User: The target is the iron-sulfur cluster assembly accessory protein from Cytophagales, possibly a single domain of it.

Target sequence: MFENLHPVTISARAAEEIQKTMKTKNIPAGYGLRVGVKGGGCGGVSLLIGFDKPKNSDLIYTISDIPVLVDKKHTLYVMGKEVDYYEGEDANGFVFVEPINQIPKEPV

Starting minibinder: DPGAGVSDEEMREAIAELERLRREIAAEAASLSPVQAGVRRELQTIVRLTDEFLRRVGDDRSNYLLVRLFIRIAAELFPDYVAEAEAIAAAQ

The predicted pose of the binder on its target:
């Protein structure tokens, strides 16, 4: 249980789409999924994801063979969120959700 | 029970610890001078994010480890900002 505690998690569905995207876009070895924020004006910040190289300030961990990169200064903005993948009638895309529990729970 | 390994008291203590850290960060932000406004703004952001996080987790014991992680990260960031503020003051 404790060994899988991460600031940001990725759903199984989103992980499949991320892995597919990394292959089809030829994302180089050594890159990972950056989860962070942009903006910060009067309206606040927006959550974003993208592929990027690690930086010295990153927290780095792996979910489903995907390296995840979170700048330490962005961690508190994204704490407890999960990257999911929405599939709707007219649109598909990555979304952030806020699950009640970030800790994986074993079936009883 | 998702919180079977954590007592209500342990959860309350973690929340209290985060609230104490929040108060320390807020006090530091309030103590800064105008030339340190950038650092003040960063510390104020941490305070706001802490308040939002505390509202989200409530007193639900299942969030205990997430609260501990938040404390760890905030406690790691805070000294770096204090050092930055001190460096600016020393340059005056």
């Amino acid at each position: 249980m404790f060994e899988n505690l991460h600031p940001v998690t990725i759903s199984a569905r989103a992980a499949e789409e991320i892995q597919k995207t990394m292959k089809t876009k030829n994302i180089p070895a050594g890159y990972g999924l950056r989860v962070g924020v942009k903006g910060g004006g009067c309206g606040g910040v927006s959550l974003l994801i993208g592929f990027d190289k690690p930086k010295n300030s990153d927290l780095i961990y792996t979910i489903s063979d995907i390296p995840v990169l979170v700048d330490k200064k962005h961690t508190l903005y994204v704490m407890g969120k999960e990257v999911d993948y929405y599939e709707g009638e007219d649109a598909n895309g990555f979304v952030f959700v806020e699950p009640i529990n970030q800790i994986p729970k074993e079936p009883v | 029970d998702p919180g079977a390994g954590v007592s209500d008291e342990e959860m309350r203590e973690a929340i209290a610890e985060l609230e104490r850290l929040r108060r320390e960060i807020a006090a530091e932000a309030a103590s800064l001078s105008p030339v340190q406004a950038g650092v003040r703004r960063e510390l104020q952001t941490i305070v706001r994010l802490t308040d939002e996080f505390l509202r989200r987790v409530g007193d639900d014991r299942s969030n205990y480890l997430l609260v501990r992680l938040f404390i760890r990260i905030a406690a790691e960031l805070f000294p770096d900002y204090v050092a930055e503020a001190e460096a600016i003051a020393a340059a005056q």

Model: All the structures and effects on binding discussed here are computed, not measured.

User: What does the first step, P2L+F53L+F70W, do to the binder?

Model: It is expected to hurt. In the binder's second helix, Phe53 rests against the target's Met79, and the smaller leucine loses that contact, which may be the cost. On the third helix, Trp70 covers the target's Leu76 and Met79 as phenylalanine did, while Leu2, in a loop, newly reaches the target's Leu5. The starting sequence remains the best design so far.

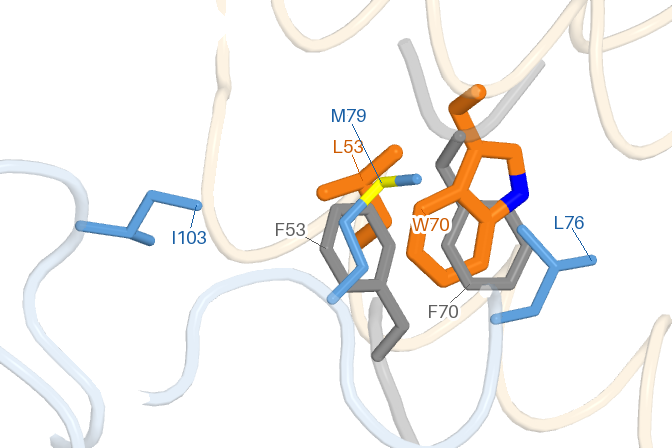
F70W and F53L near the target's Leu76, Met79 and Ile103, with old side chains gray, new ones orange and target residues blue. Here and below, any dashes link polar atoms that lie close in one sampled model; the description keeps to bonds found in a majority of the models.

User: What about R56K+L65I+F70E?

Model: Predicted affinity falls. Lys56 keeps arginine's salt bridge to the target's Glu98, and its like-charge proximity to Lys81. But Ile65 gives up the target's Phe2, and Glu70 only grazes Leu76 and Met79. A carboxylate is probably a poor replacement for a ring on that greasy surface.

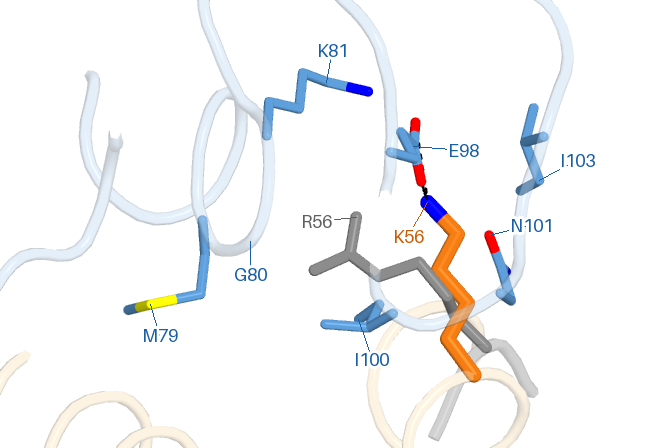
R56K beside the target's Lys81, Glu98 and Ile100.

User: And L49D+F70L+L77F?

Model: A large predicted loss, with no reliable placement of the binder and so no new contacts to read. The binder's Leu49 had been lying against the target's Leu76 and Tyr77. Burying aspartate there is a plausible cause, though the other swaps also alter side chains that touch Leu76.

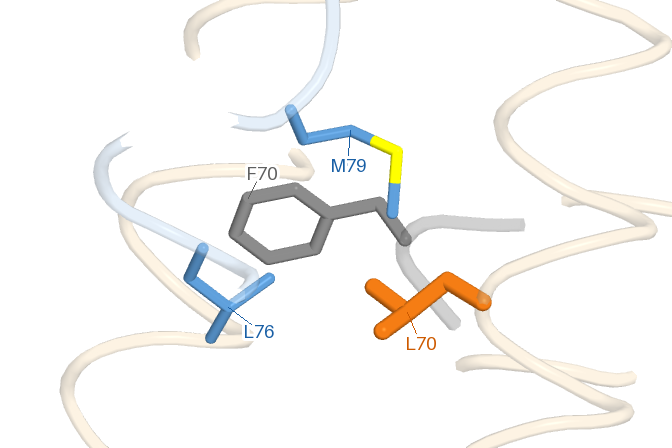
F70L with the target's Leu76 and Met79.

User: How does F53V+L65M+L69W fare?

Model: It is expected to hurt badly, and the model cannot settle on a bound arrangement. The original Phe53 and Leu69 both meet the target's Met79, and Leu65 meets its Phe2. Shrinking one neighbor of Met79 while enlarging another may spoil the fit.

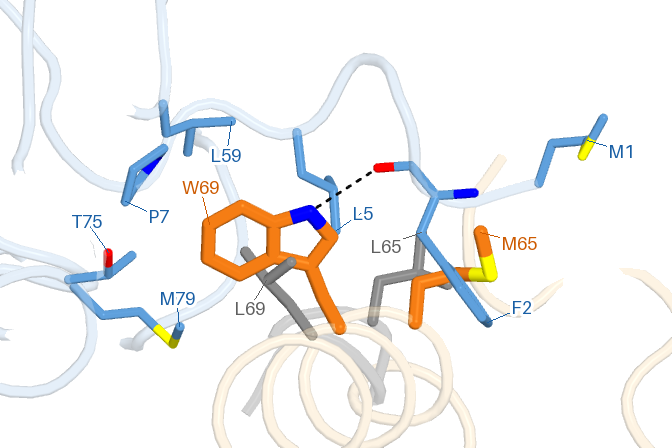
L69W and L65M near the target's Phe2, Leu5, Pro7 and Met79.

User: What happens with P2Q+F70M+I73N?

Model: The result is a predicted loss. The binder's position 2 stays clear of the target, and Met70 retains the phenylalanine's partners. Ile73, on the third helix, touched the target's Thr75, Leu76 and Met79, whereas asparagine lets go of Leu76, perhaps leaving it less well covered.

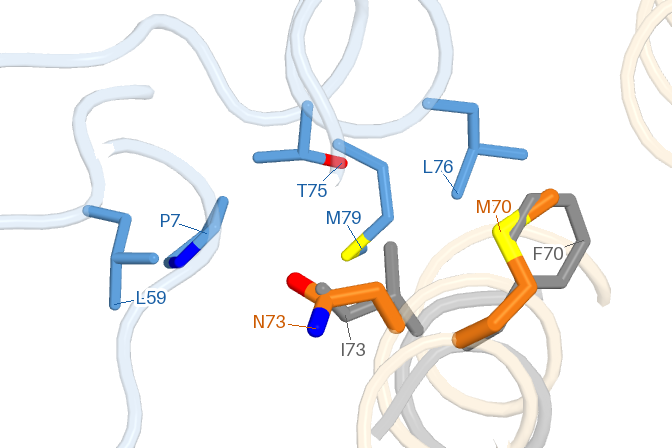
I73N and F70M beside the target's Thr75, Leu76 and Met79.

User: What is the effect of P2E+L65F+L66N?

Model: Predicted affinity drops, and the binder shifts on the target. Leu66 sat against the target's Met79, Gly80 and Gln102, while polar asparagine merely brushes Leu5 and Met79, which suggests a loss of useful nonpolar contact. Phe65 trades the target's Phe2 for Leu5, and Glu2 makes no lasting contact.

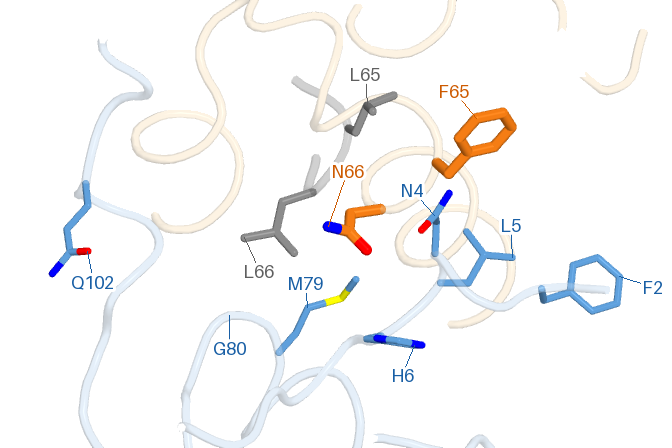
L66N and L65F near the target's Phe2, Leu5, Met79 and Gly80.

User: Next is L49F+L65N+L77R.

Model: That is a large predicted loss. The binder's Leu77 spanned the target's Lys72, Lys73 and Leu76, but arginine keeps only Lys73, a like charge. The binder moves, Asn65 meets the target's Leu5, and Phe49 touches Val45 and Tyr77. Binder positions 46, 49 and 77 all leave the target's Leu76, which likely matters most.

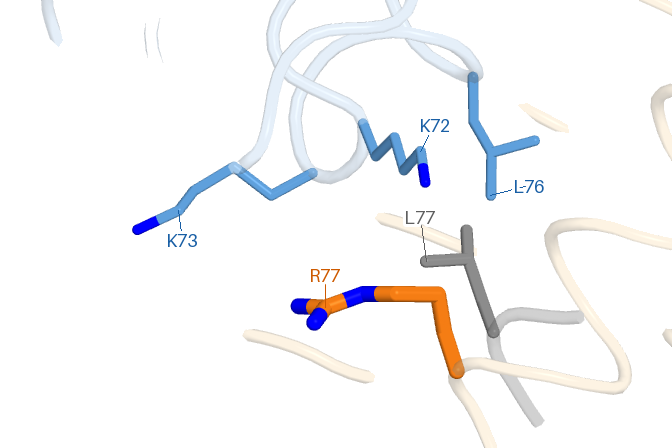
L77R with the target's Lys72, Lys73 and Leu76.

User: What about S62H+L69W+F70Y?

Model: This step is expected to hurt. His62 loses serine's hydrogen bond to the target's Asn101, and the binder's Phe53 comes off Met79. Trp69 adds the target's His6 to leucine's partners, Tyr70 keeps Leu76 and Met79, and the binder's Glu84 gains a salt bridge to Lys73. The additions apparently do not offset the losses.

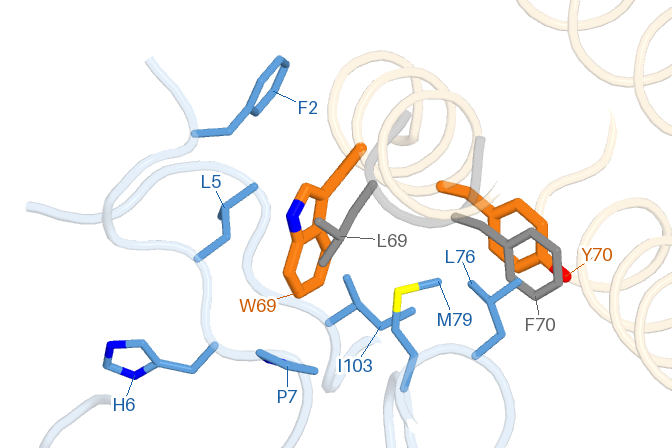
L69W and F70Y near the target's Leu5, His6, Pro7, Leu76 and Met79.

User: And R56K+L65Y+A74H?

Model: Predicted affinity falls, though the contacts do not clearly say why. Lys56 preserves the bridge to the target's Glu98 and adds Ile100. Tyr65 moves from the target's Phe2 to Leu5, and His74 lacks alanine's faint touch on Leu76.

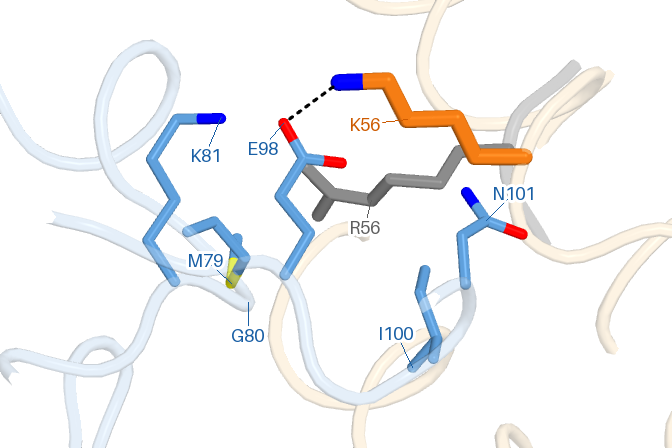
R56K near the target's Lys81, Glu98, Ile100 and Asn101.

User: What does L49V+A74I+L77Q do?

Model: It is expected to hurt considerably. Val49 keeps leucine's partners and Ile74 gains a firmer hold on the target's Leu76. However, Gln77 exchanges leucine's broad nonpolar contact for a hydrogen bond to the backbone of the target's Lys72, and the binder's Tyr81 leaves Lys73. The binder's Glu52 also nears the target's like-charged Glu98. The new bond seems poor compensation.

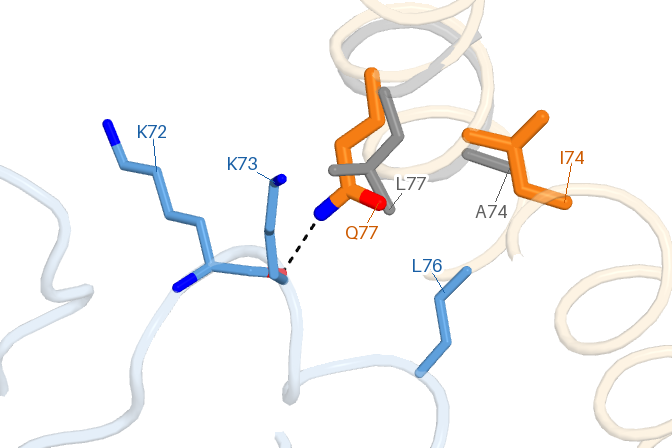
L77Q and A74I beside the target's Lys72, Lys73 and Leu76.

User: How about L49N+L65Y+L66A?

Model: Predicted affinity falls steeply. Asn49 loses the target's Tyr77, Ala66 hardly reaches Met79, and Tyr65 turns to Met1. Removing leucines from both helices probably thins the hydrophobic core of the interface, despite a new salt bridge from the binder's Glu76 to the target's Lys72.

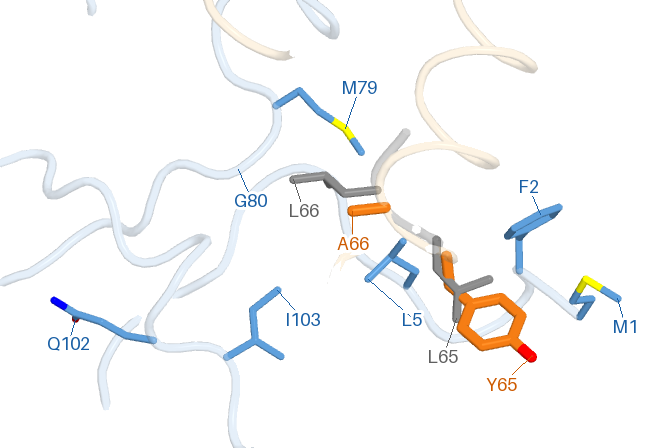
L65Y and L66A near the target's Met1, Phe2, Met79 and Gly80.

User: What comes of R56E+L69K+F70D?

Model: A large predicted loss, without a trustworthy bound model. Glu56 would face the target's Glu98 with the same charge, and Lys69 and Asp70 would put charges where nonpolar side chains covered its Met79. Any of these could be responsible.

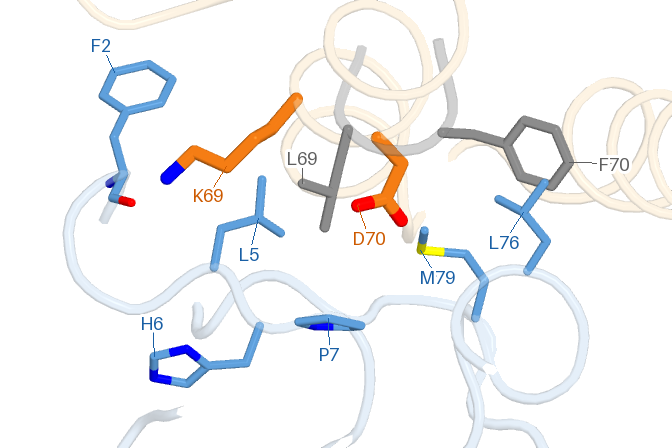
L69K and F70D, laid onto the earlier design's pose, near the target's Leu5, Pro7, Leu76 and Met79.

User: And P2A+L69R+I73V?

Model: These swaps are expected to hurt substantially. Arg69 keeps the target's Leu5 but loses Pro7 and Met79, and as the binder shifts, its Phe53 also leaves Met79. Val73 retains isoleucine's partners and adds Leu5, and Ala2 stays out of contact, so the charge at 69 is the likeliest cause.

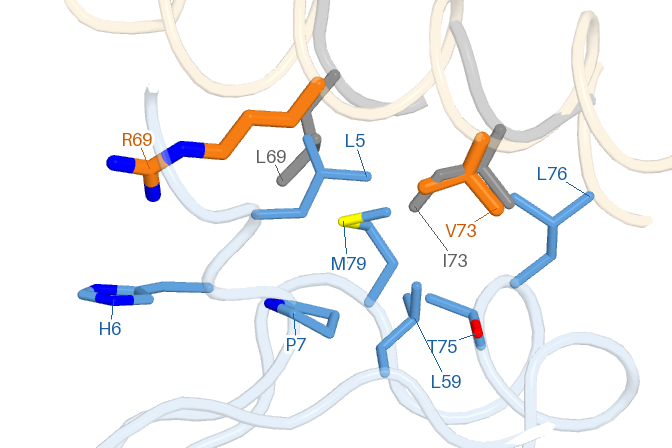
I73V and L69R near the target's Leu5, Pro7, Leu76 and Met79.

User: What about D60Q+N63A+F70Y?

Model: This is a predicted gain, and it becomes the best design so far. Ala63 settles against the target's Ile100, where asparagine only skimmed Asn101. In the binder's loop, Gln60 lightly touches Ile100, whereas aspartate had no stable partner. Tyr70 still covers the target's Leu76 and Met79. A less polar surface facing Ile100 may help, but no swap is isolated, and F70Y also appeared in an earlier predicted loss.

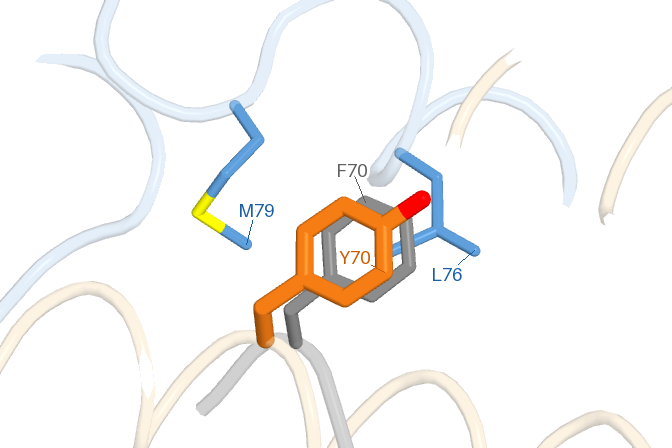
F70Y with the target's Leu76 and Met79.

User: Building on that, what does T45V+Q60E+L69M do?

Model: Predicted affinity falls, so these swaps are not kept. Val45 meets the target's Tyr77 as threonine did. Glu60 restores a negative charge and loses the light contact with Ile100. Leu69 by now touches the target's Phe2, Leu5, His6, Pro7 and Met79, and methionine misses His6. Either lost contact could contribute.

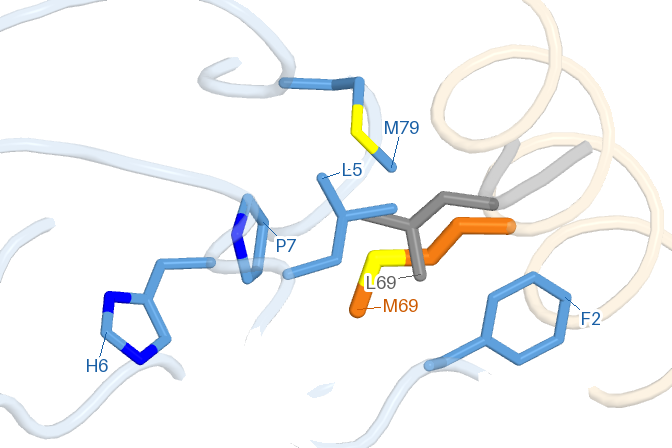
L69M among the target's Phe2, Leu5, His6, Pro7 and Met79.

User: How does Q60I+Y70G+A74I fare?

Model: It brings a large predicted loss, and the binder's position becomes uncertain. Glycine removes the ring covering the target's Leu76 and Met79 and tends to destabilize helices. That seems more consequential than the swaps at 60 and 74, whose original contacts were faint.

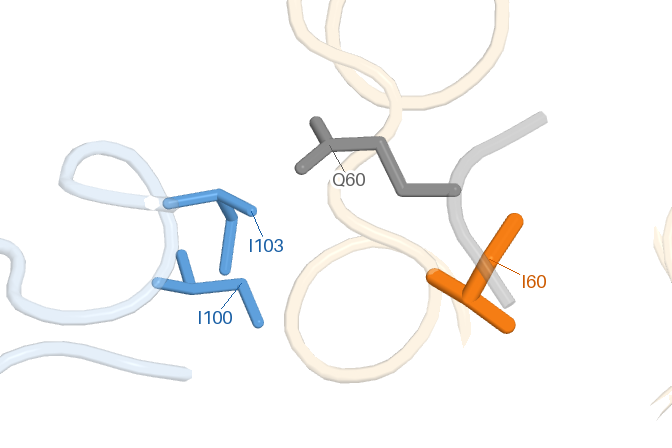
Q60I, laid onto the earlier design's pose, near the target's Ile100 and Ile103.

User: And I46R+L65A+L69D?

Model: Predicted affinity drops sharply, and no dependable complex emerges. Ile46 lay against the target's Leu76, and Leu69 against Leu5, Pro7 and Met79, so both new charges would land on nonpolar surface. Leu65 was only grazing the target, making its swap a less likely cause.

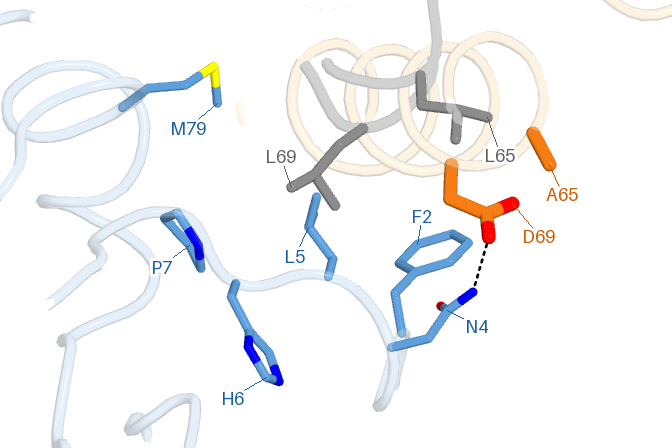
L69D and L65A near the target's Phe2, Leu5, Pro7 and Met79.

User: What happens with L49A+L66I+Y70K?

Model: It is expected to hurt greatly, leaving no credible binding arrangement. Alanine would withdraw bulk from the target's Leu76 and Tyr77, and lysine would replace the ring beside Leu76 and Met79 with a charged chain. Ile66 also reshapes a side chain that met the target's Met79, Gly80 and Ile100.

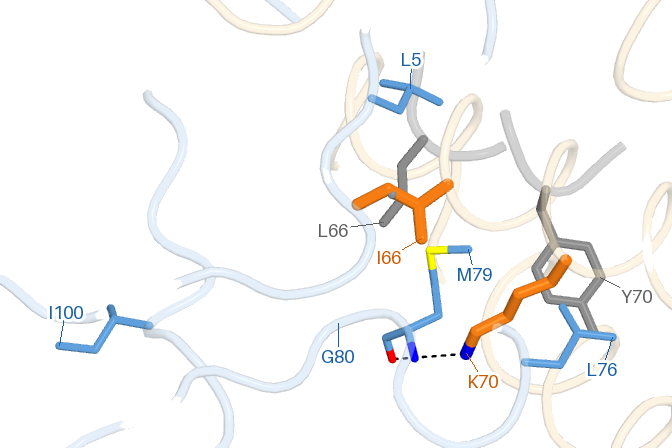
L66I and Y70K near the target's Leu76, Met79, Gly80 and Ile100.

User: What about S62A+L65H+I73T?

Model: Predicted affinity rises, making this the best design so far. His65 rests against the target's Met1, where leucine only brushed Phe2 and Leu5. Thr73, branched like isoleucine, keeps the target's Thr75, Leu76 and Met79, and Ala62 trades a faint contact with Ile103 for one with Ile100. The binder's Arg72 loses the target's Phe2. The Met1 contact may help, but Tyr65 also made it in a step with a predicted loss, so the cause is unsettled.

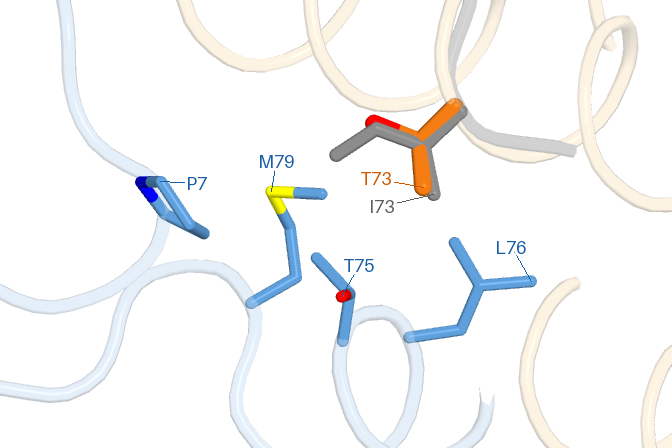
I73T with the target's Pro7, Thr75, Leu76 and Met79.

User: Which design is best overall, and what does this target want from a binder?

Model: The best carries D60Q+S62A+N63A+L65H+F70Y+I73T, a large predicted gain over the start, with a confidently modelled interface.

Final sequence: DPGAGVSDEEMREAIAELERLRREIAAEAASLSPVQAGVRRELQTIVRLTDEFLRRVGDQRAAYHLVRLYIRTAAELFPDYVAEAEAIAAAQ

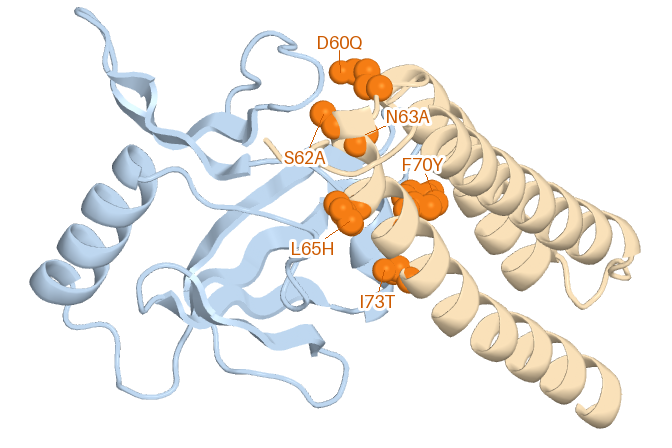
The final complex, with the target pale blue, the binder pale orange and side chains that differ from the start as orange spheres.

The predictions favor a largely nonpolar cover over the target's Leu76, Tyr77 and Met79, supplied by the binder's Ile46, Leu49, Phe53, Leu66, Leu69 and Leu77, with Leu69 also reaching the target's Leu5 and Pro7. Binder position 70 suits phenylalanine or tyrosine, and 73 accommodates a branched isoleucine or threonine.

Around the edge, they favor Arg56 bridging to the target's Glu98 and hydrogen bonding to the Met79 backbone, a neutral Gln60 bonding to Asn101, a small Ala63 against Ile100, and His65 against Met1.

They disfavor charges in the hydrophobic center, loss of the ring at binder position 53 or 70, and replacement of Leu49, Leu69 or Leu77, even by other nonpolar residues. Because the swaps always come in groups, these preferences are inferred from combinations.